# Designing a nanobody against a YorD domain-containing protein

The target is a bacteriophage SP-beta YorD domain-containing protein from Schleiferilactobacillus.

Target sequence: MAETKYIQVFRTFDAQQTDGTFYAVTFFPEGLKLDWPYTAVPIPAELKGKVVKYDWDQLQWVDTQVDPIQSQITNLITKLNTTDGKAVAADGKAVTAGAKADDATTQALSAQQALLELSDLVLSKDTTGGAK

Starting nanobody, numbered sequentially along the chain: EVQLLESGGGLVQPGGSLRLSCAASGRTISDAILAWFRQAPGKERELVSEIPPDEPALYADSVKGRFTISRDNSKNTLYLQMNSLKPEDTAVYYCNALLGLNPLSPVYWGQGTLVTVSS

Co-folded model of the target and the binder:
């Protein structure tokens, strides 16, 4: 039986998204014809840690000059604001196909670690006490 | 655990129309990036149209002006209205849903529905 291989693909955006980035990471079956707004071009190592955007005129990733810490804070605040409403949705993620790429898992673990660190900072600074 | 079920494919003459539907179950898809892809015999699967939750819809150049993507969040359903069909539109059409922005976010594909445009 033929086994479908998946590749990491970036759905690129012109505008900054709610998670502070200019892309979404997804996985498509191998053999898709990729064209705007999707690219499989990896983010270059020299841009690691920067907020990057795929420039479709240059066909390469570029540094947006957005402060990475500001981008992470925006993402965490957004997640905090929606956390109560998303608890039920997390239950539905249980059966993700087992062929996730190592890079995607590493990126997710890094984001989760940053979320915990900044979430603790945000909660210590903003004790509004609102119970829902 | 989301399931996507396409329907509406079939045999149609050139110049004809079809409306494809993709019903989602198991979860609301109102915040998803939804898309139609197609794969013609012997070719790579390609994007046909995409509709993000908060941005305008996108269309491949080959279908602009002929196809219209839409979503009905109350019915948890994605549509593709295909007008002025051509033989080169013959393909299996796949529904696709991307439910978040991070690498662990689920991505779902339907099984496909065949559209044949033949005189």
């Amino acid at each position: 039986m033929a086994e479908t291989k998946y590749i990491q693909v970036f759905r690129t955006f012109d505008a900054q998204q709610t998670d502070g980035t200019f892309y979404a990471v997804t996985f498509f079956p191998e053999g898709l014809k990729l064209d705007w707004p999707y690219t499989a071009v990896p983010i270059p190592a020299e841009l690691k840690g920067k907020v990057v955007k795929y420039d479709w005129d240059q066909l390469q990733w570029v540094d947006t000059q957005v402060d990475p810490i500001q981008s992470q804070i925006t993402n965490l605040i957004t997640k905090l604001n929606t956390t109560d409403g998303k608890a039920v949705a997390a239950d539905g993620k249980a059966v993700t196909a087992g062929a996730k790429a190592d890079d995607a898992t590493t990126q997710a673990l890094s984001a989760q670690q940053a979320l915990l660190e900044l979430s603790d900072l945000v909660l210590s600074k903003d004790t509004t006490g609102g119970a829902k | 655990e989301v399931q996507l079920l396409e329907s509406g494919g079939g045999l149609v003459q050139p110049g004809g129309s079809l409306r494809l539907s993709c019903a989602a179950s198991g979860r609301t898809i109102s915040d998803a990036i939804l898309a139609w892809f197609r794969q013609a015999p012997g070719k790579e699967r390609e994007l046909v149209s995409e509709i993000p939750p908060d941005e305008p819809a996108l269309y491949a150049d080959s279908v602009k002006g002929r196809f219209t993507i839409s979503r009905d969040n109350s019915k948890n359903t994605l549509y593709l209205q295909m007008n002025s069909l051509k033989p080169e539109d013959t393909a299996v059409y796949y529904c696709n849903a991307l439910l978040g922005l991070n690498p662990l976010s689920p991505v779902y594909w339907g099984q496909g529905t065949l559209v044949t445009v033949s005189s």

All structures and binding changes here come from a prediction model, and none was measured in the lab.

## Design 1

What does L58F, which puts an aromatic ring in the nanobody's CDR2, do to the starting design?

Computed binding goes down. The model cannot place the nanobody reliably with either leucine or phenylalanine, so no contacts explain the drop. The starting design remains the current lead.

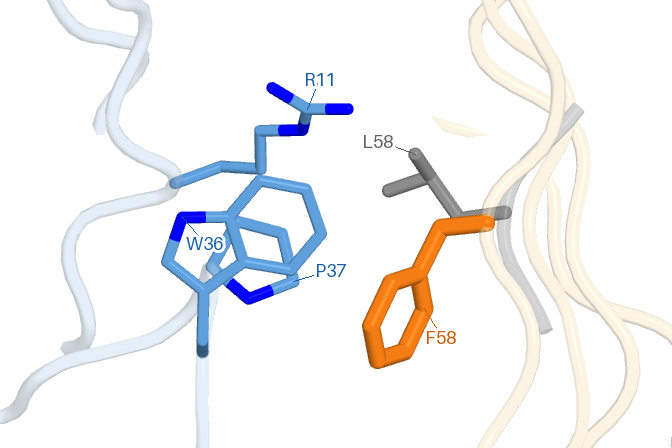
L58F near target Arg11, Trp36 and Pro37, with the old side chain gray, the new one orange and target residues blue. Here and below, any dashes link polar atoms that lie close in one sampled model; the text counts only contacts that most of the models share.

## Design 2

How does D31Y, exchanging a CDR1 acid for a large aromatic residue, compare with the current lead?

This design is less likely to bind, by the model. Its placement on the target is as unsettled as before, leaving the cause unknown. Asp31 stays.

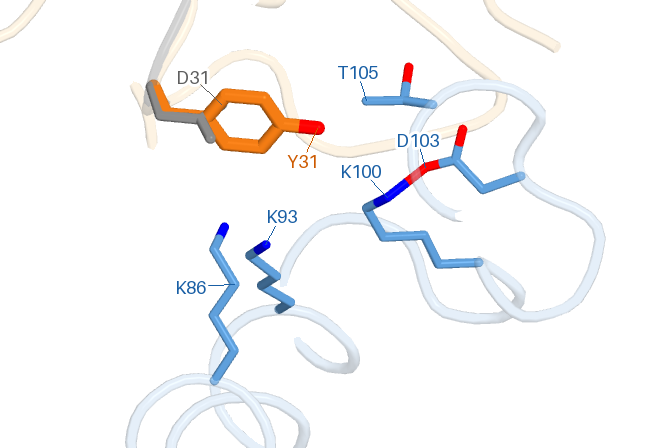
D31Y, with the old binder overlaid on the new pose, near target Lys86, Lys93, Lys100, Asp103 and Thr105.

## Design 3

What follows from N102T, a swap between small polar residues in CDR3?

The substitution is predicted to boost binding. With Asn102 there is no dependable pose, whereas Thr102 rests against target Asp19. Threonine branches close to the backbone, which may steady the loop while offering a compact contact surface. This design becomes the current lead.

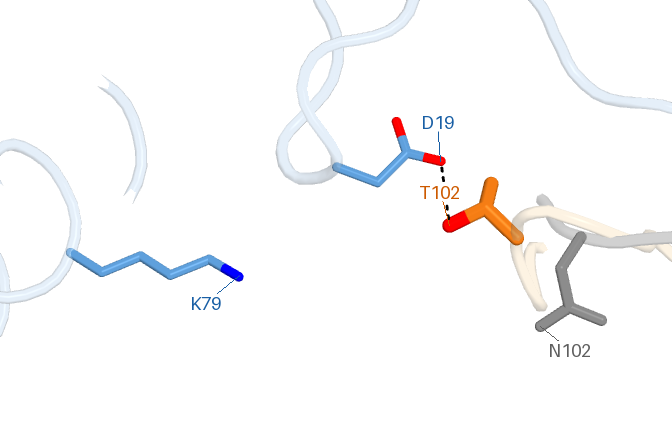
N102T with target Asp19 and Lys79.

## Design 4

What happens when P52I replaces a CDR2 proline with isoleucine?

It is expected to reduce affinity sharply. Pro52 only grazes target Arg11, yet with Ile52 the model can no longer settle on a pose. Proline restricts the backbone, so its value probably lies in shaping CDR2. It is retained.

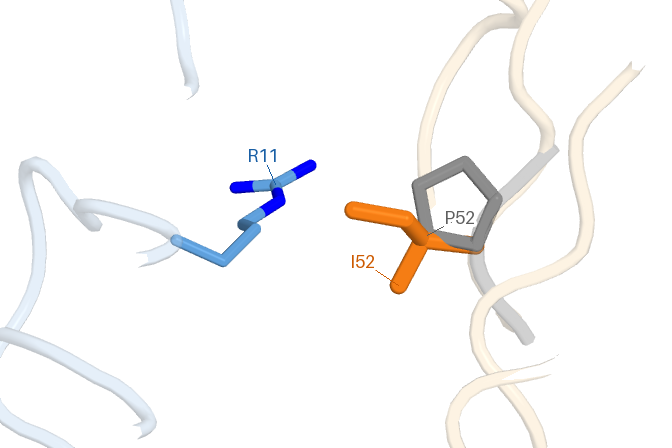
P52I, overlaid on the earlier design's pose, beside target Arg11.

## Design 5

How does the current lead respond to L58H, which brings a polar ring into CDR2?

Computed binding goes up, and the pose shifts. Leu58 lies against target Trp36 and Pro37, and His58 keeps the same partners. Histidine's flat ring may suit these ring-shaped neighbors, but the contacts alone do not explain the gain. His58 is carried forward.

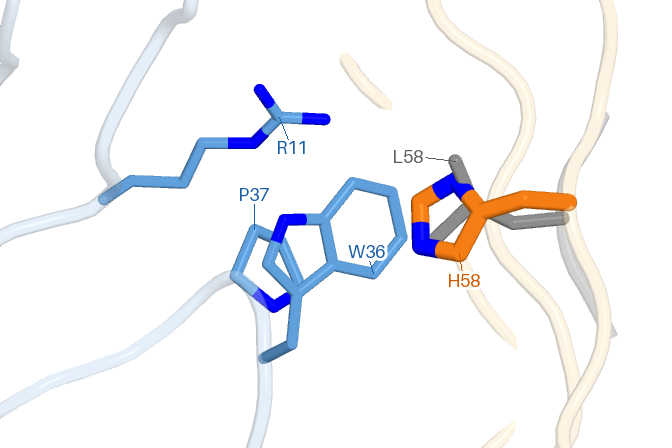
L58H with target Arg11, Trp36 and Pro37.

## Design 6

What is the effect of P103G, trading a rigid CDR3 residue for a flexible one?

The model rates this design more likely to bind. Pro103 merely brushes target Val25. Gly103 forms a backbone-to-backbone hydrogen bond with that strand residue, and its backbone also bonds to target Asp19. Next door, the nanobody's Thr102 gains contact with target Gln17.

Proline has no backbone NH to donate and limits how a loop can bend, so removing it plausibly lets CDR3 pair with the strand. This design is now the current lead.

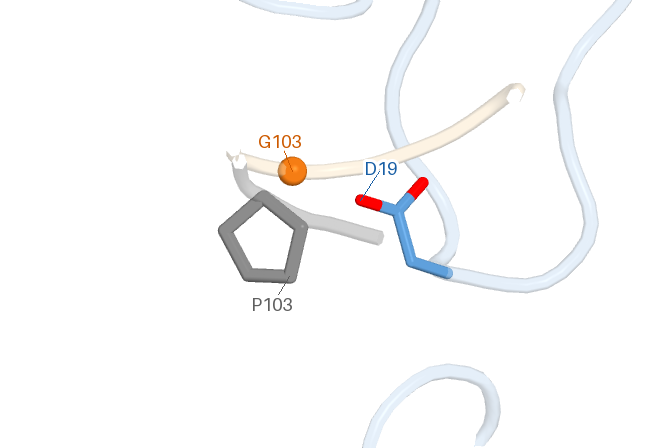
P103G beside target Asp19.

## Design 7

With Gly103 in place, what does H58L do by returning leucine to CDR2?

Predicted binding is about the same. His58 now touches target Trp36, while Leu58 reaches both Trp36 and Pro37. Either side chain appears adequate here, and histidine's earlier advantage may depend on the rest of the design. The current lead keeps His58.

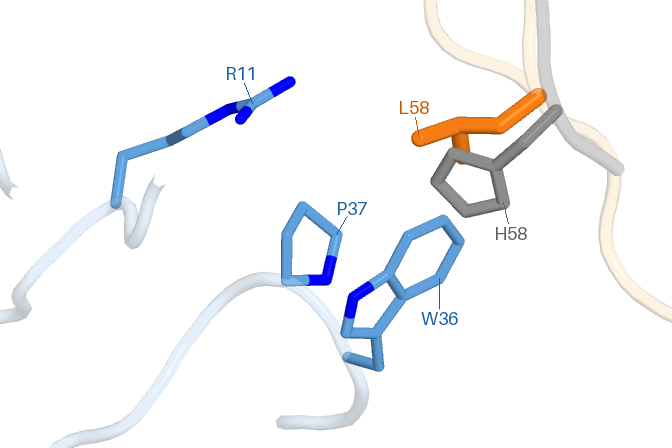
H58L with target Arg11, Trp36 and Pro37.

## Design 8

How does E50Y, turning a CDR2 glutamate into tyrosine, fare?

It is predicted to diminish binding greatly. Glu50 makes a salt bridge with target Arg11 and a hydrogen bond to target Tyr38, while Tyr50 leaves the nanobody without a reliable placement. A bulky, neutral ring cannot supply the charge that complements arginine, which likely accounts for the loss. Glu50 stays.

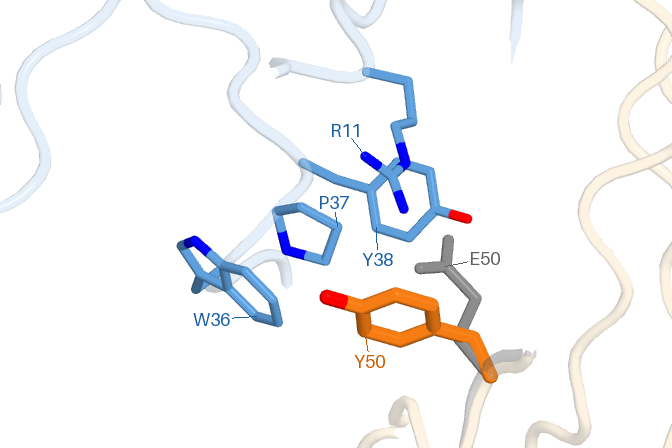
E50Y, overlaid on the earlier design's pose, with target Arg11, Trp36, Pro37 and Tyr38.

## Design 9

What comes of A32L, enlarging a hydrophobic side chain in CDR1?

Computed binding hardly moves. Neither Ala32 nor Leu32 touches the target consistently, so the added surface seems to find no partner. The substitution is not kept.

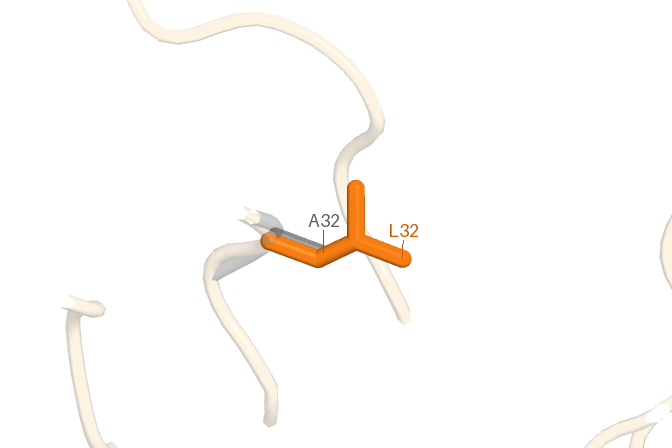
A32L, with the old binder overlaid on the new pose and no target residue near enough to draw.

## Design 10

What about I29V, which trims a CDR1 side chain by one carbon?

The design is about as likely to bind as the current lead, by the model. Position 29 has no lasting target contact with either residue. The nanobody's framework Glu44 picks up contact with target Leu32, to no evident benefit. Ile29 remains.

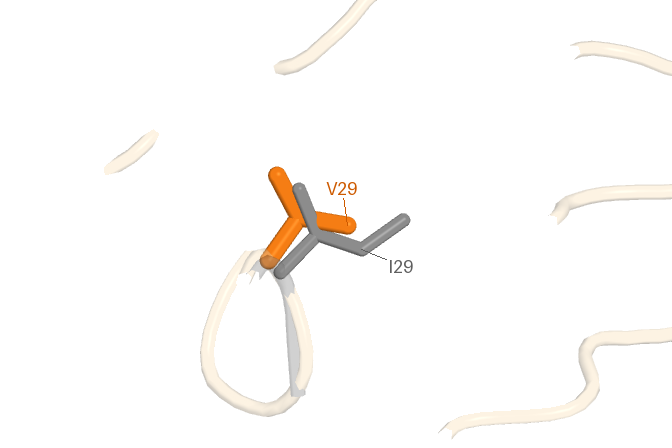
I29V, with the old binder overlaid on the new pose and no target residue within drawing range.

## Design 11

What does T28S change by removing a methyl group from CDR1?

Expected affinity is essentially level. Neither threonine nor serine engages the target steadily. Elsewhere, the nanobody's Gly103 loses its hydrogen bond to target Asp19, which suggests that this bond is dispensable. The current lead is unchanged.

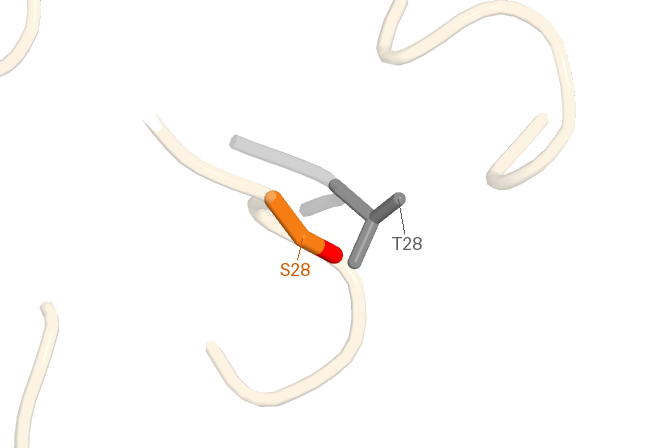
T28S, with no target residue close enough to show.

## Design 12

What happens when L104K places a positive charge in CDR3?

Computed binding falls. Leu104 nestles against target Val25 and Phe27, but Lys104 only skims Val25, and the nanobody's Thr102 loses contact with target Gln17. These nonpolar strand residues likely favor leucine's hydrophobic branch over a chain whose charged tip prefers water. Leu104 is retained.

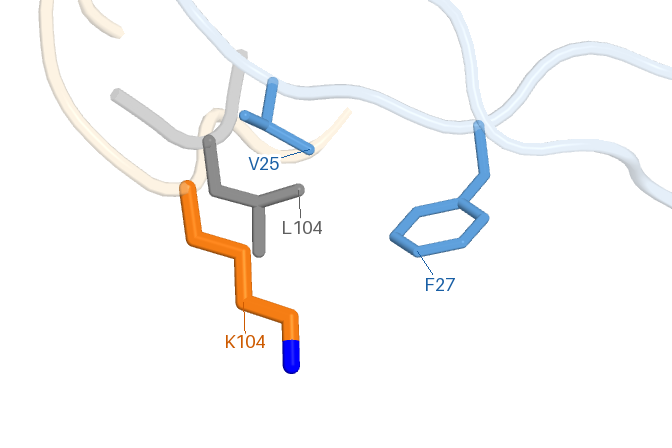
L104K with target Val25 and Phe27.

## Design 13

How does T28S/D54N/A57I, combining one CDR1 substitution with two in CDR2, compare with the current lead?

The combination is expected to enhance affinity. None of these positions contacts the target steadily, before or after. However, the nanobody's Glu55 gains a salt bridge with target Arg11 and settles against target Phe13.

Removing the neighboring charge at 54 or adding bulk at 57 may reposition Glu55. T28S alone makes little difference, but the CDR2 substitutions are not tested separately, so no single change can take the credit. All three enter the current lead.

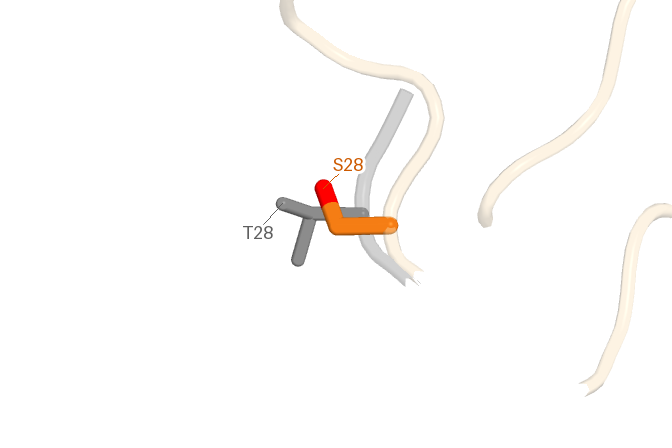
T28S, one of this design's substitutions, with no target residue near enough to draw.

## Design 14

What results from G103M, which adds a long side chain to CDR3?

The model finds this design far less likely to bind. Met103 keeps glycine's backbone hydrogen bond with target Val25 and adds one to target Asp19. However, the nanobody's Leu98 loses contact with target Tyr38, as does its Thr102 with target Gln17.

Glycine is therefore not required for the backbone bonds. More likely, its small size lets the surrounding loop fit closely. Gly103 stays.

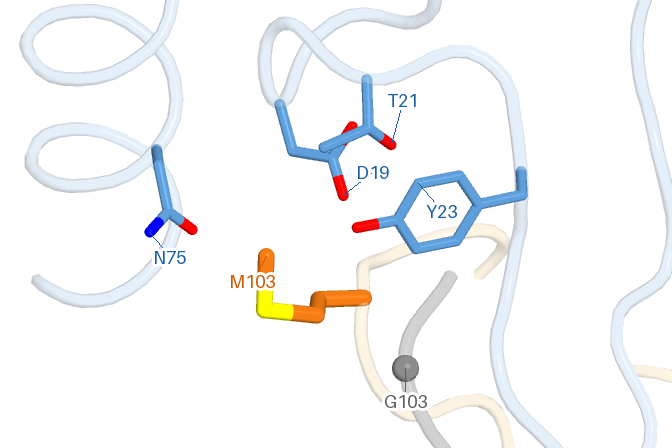
G103M with target Asp19, Thr21, Tyr23 and Asn75.

## Design 15

What does P53L, replacing a CDR2 proline with leucine, do?

It is predicted to diminish binding. Neither residue has a steady target partner, yet the nanobody's Leu98 and Thr102 part from target Tyr38 and Gln17, respectively. The effect appears indirect, perhaps through a change in loop shape. Pro53 is kept.

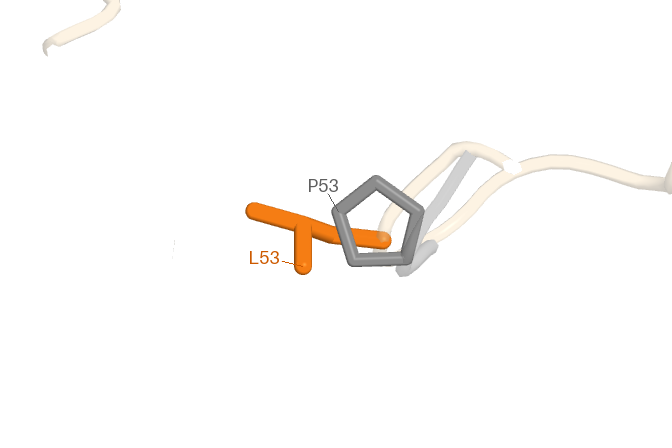
P53L, with no target residue close enough to show.

## What this target wants from a binder

The best design overall is design 13, carrying T28S/D54N/A57I/L58H/N102T/P103G. It is far more likely to bind than the starting nanobody, by the model, although its predicted interface is only moderately confident.

Final sequence: EVQLLESGGGLVQPGGSLRLSCAASGRSISDAILAWFRQAPGKERELVSEIPPNEPIHYADSVKGRFTISRDNSKNTLYLQMNSLKPEDTAVYYCNALLGLTGLSPVYWGQGTLVTVSS

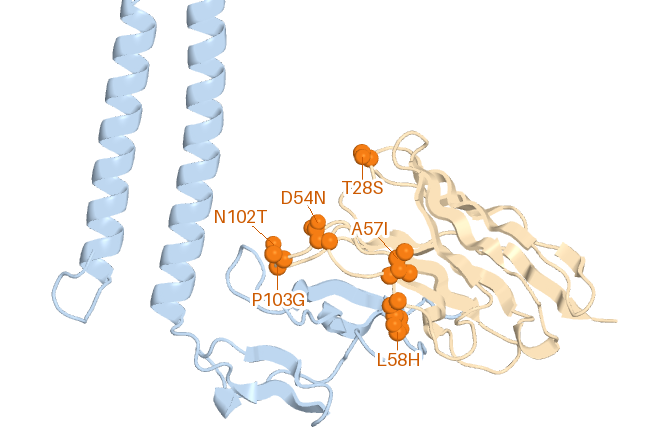
The final complex, with the target pale blue, the binder pale orange and side chains that differ from the start as orange spheres.

The predictions favor a CDR3 that pairs with the target's strand. The backbones of Gly103 and Ser105 bond to target Val25, and that of Ser105 also to Thr26. Around them, the nanobody does best with a compact threonine at 102, against target Gln17 and Asp19, and a hydrophobic leucine at 104, against target Val25 and Phe27.

In CDR2, the model favors acids facing target Arg11, supplied by Glu50 and Glu55. Histidine or leucine at 58 can cover target Trp36.

Positions left unvaried complete the modelled interface. The nanobody's Ile33 meets target Arg11 and Phe13, and its Leu98 meets target Arg11, Thr26 and Tyr38. Its hydrophobic Phe37, Val107 and Trp109 gather around target Phe28, while framework residues 44 to 46 lie along target residues 31 to 33.

The predictions argue against replacing Pro52 or Pro53, losing the acid at 50, putting proline or a long side chain at 103, or placing lysine at 104. On their own, modest changes at CDR1 positions 28, 29 and 32 offer no computed gain.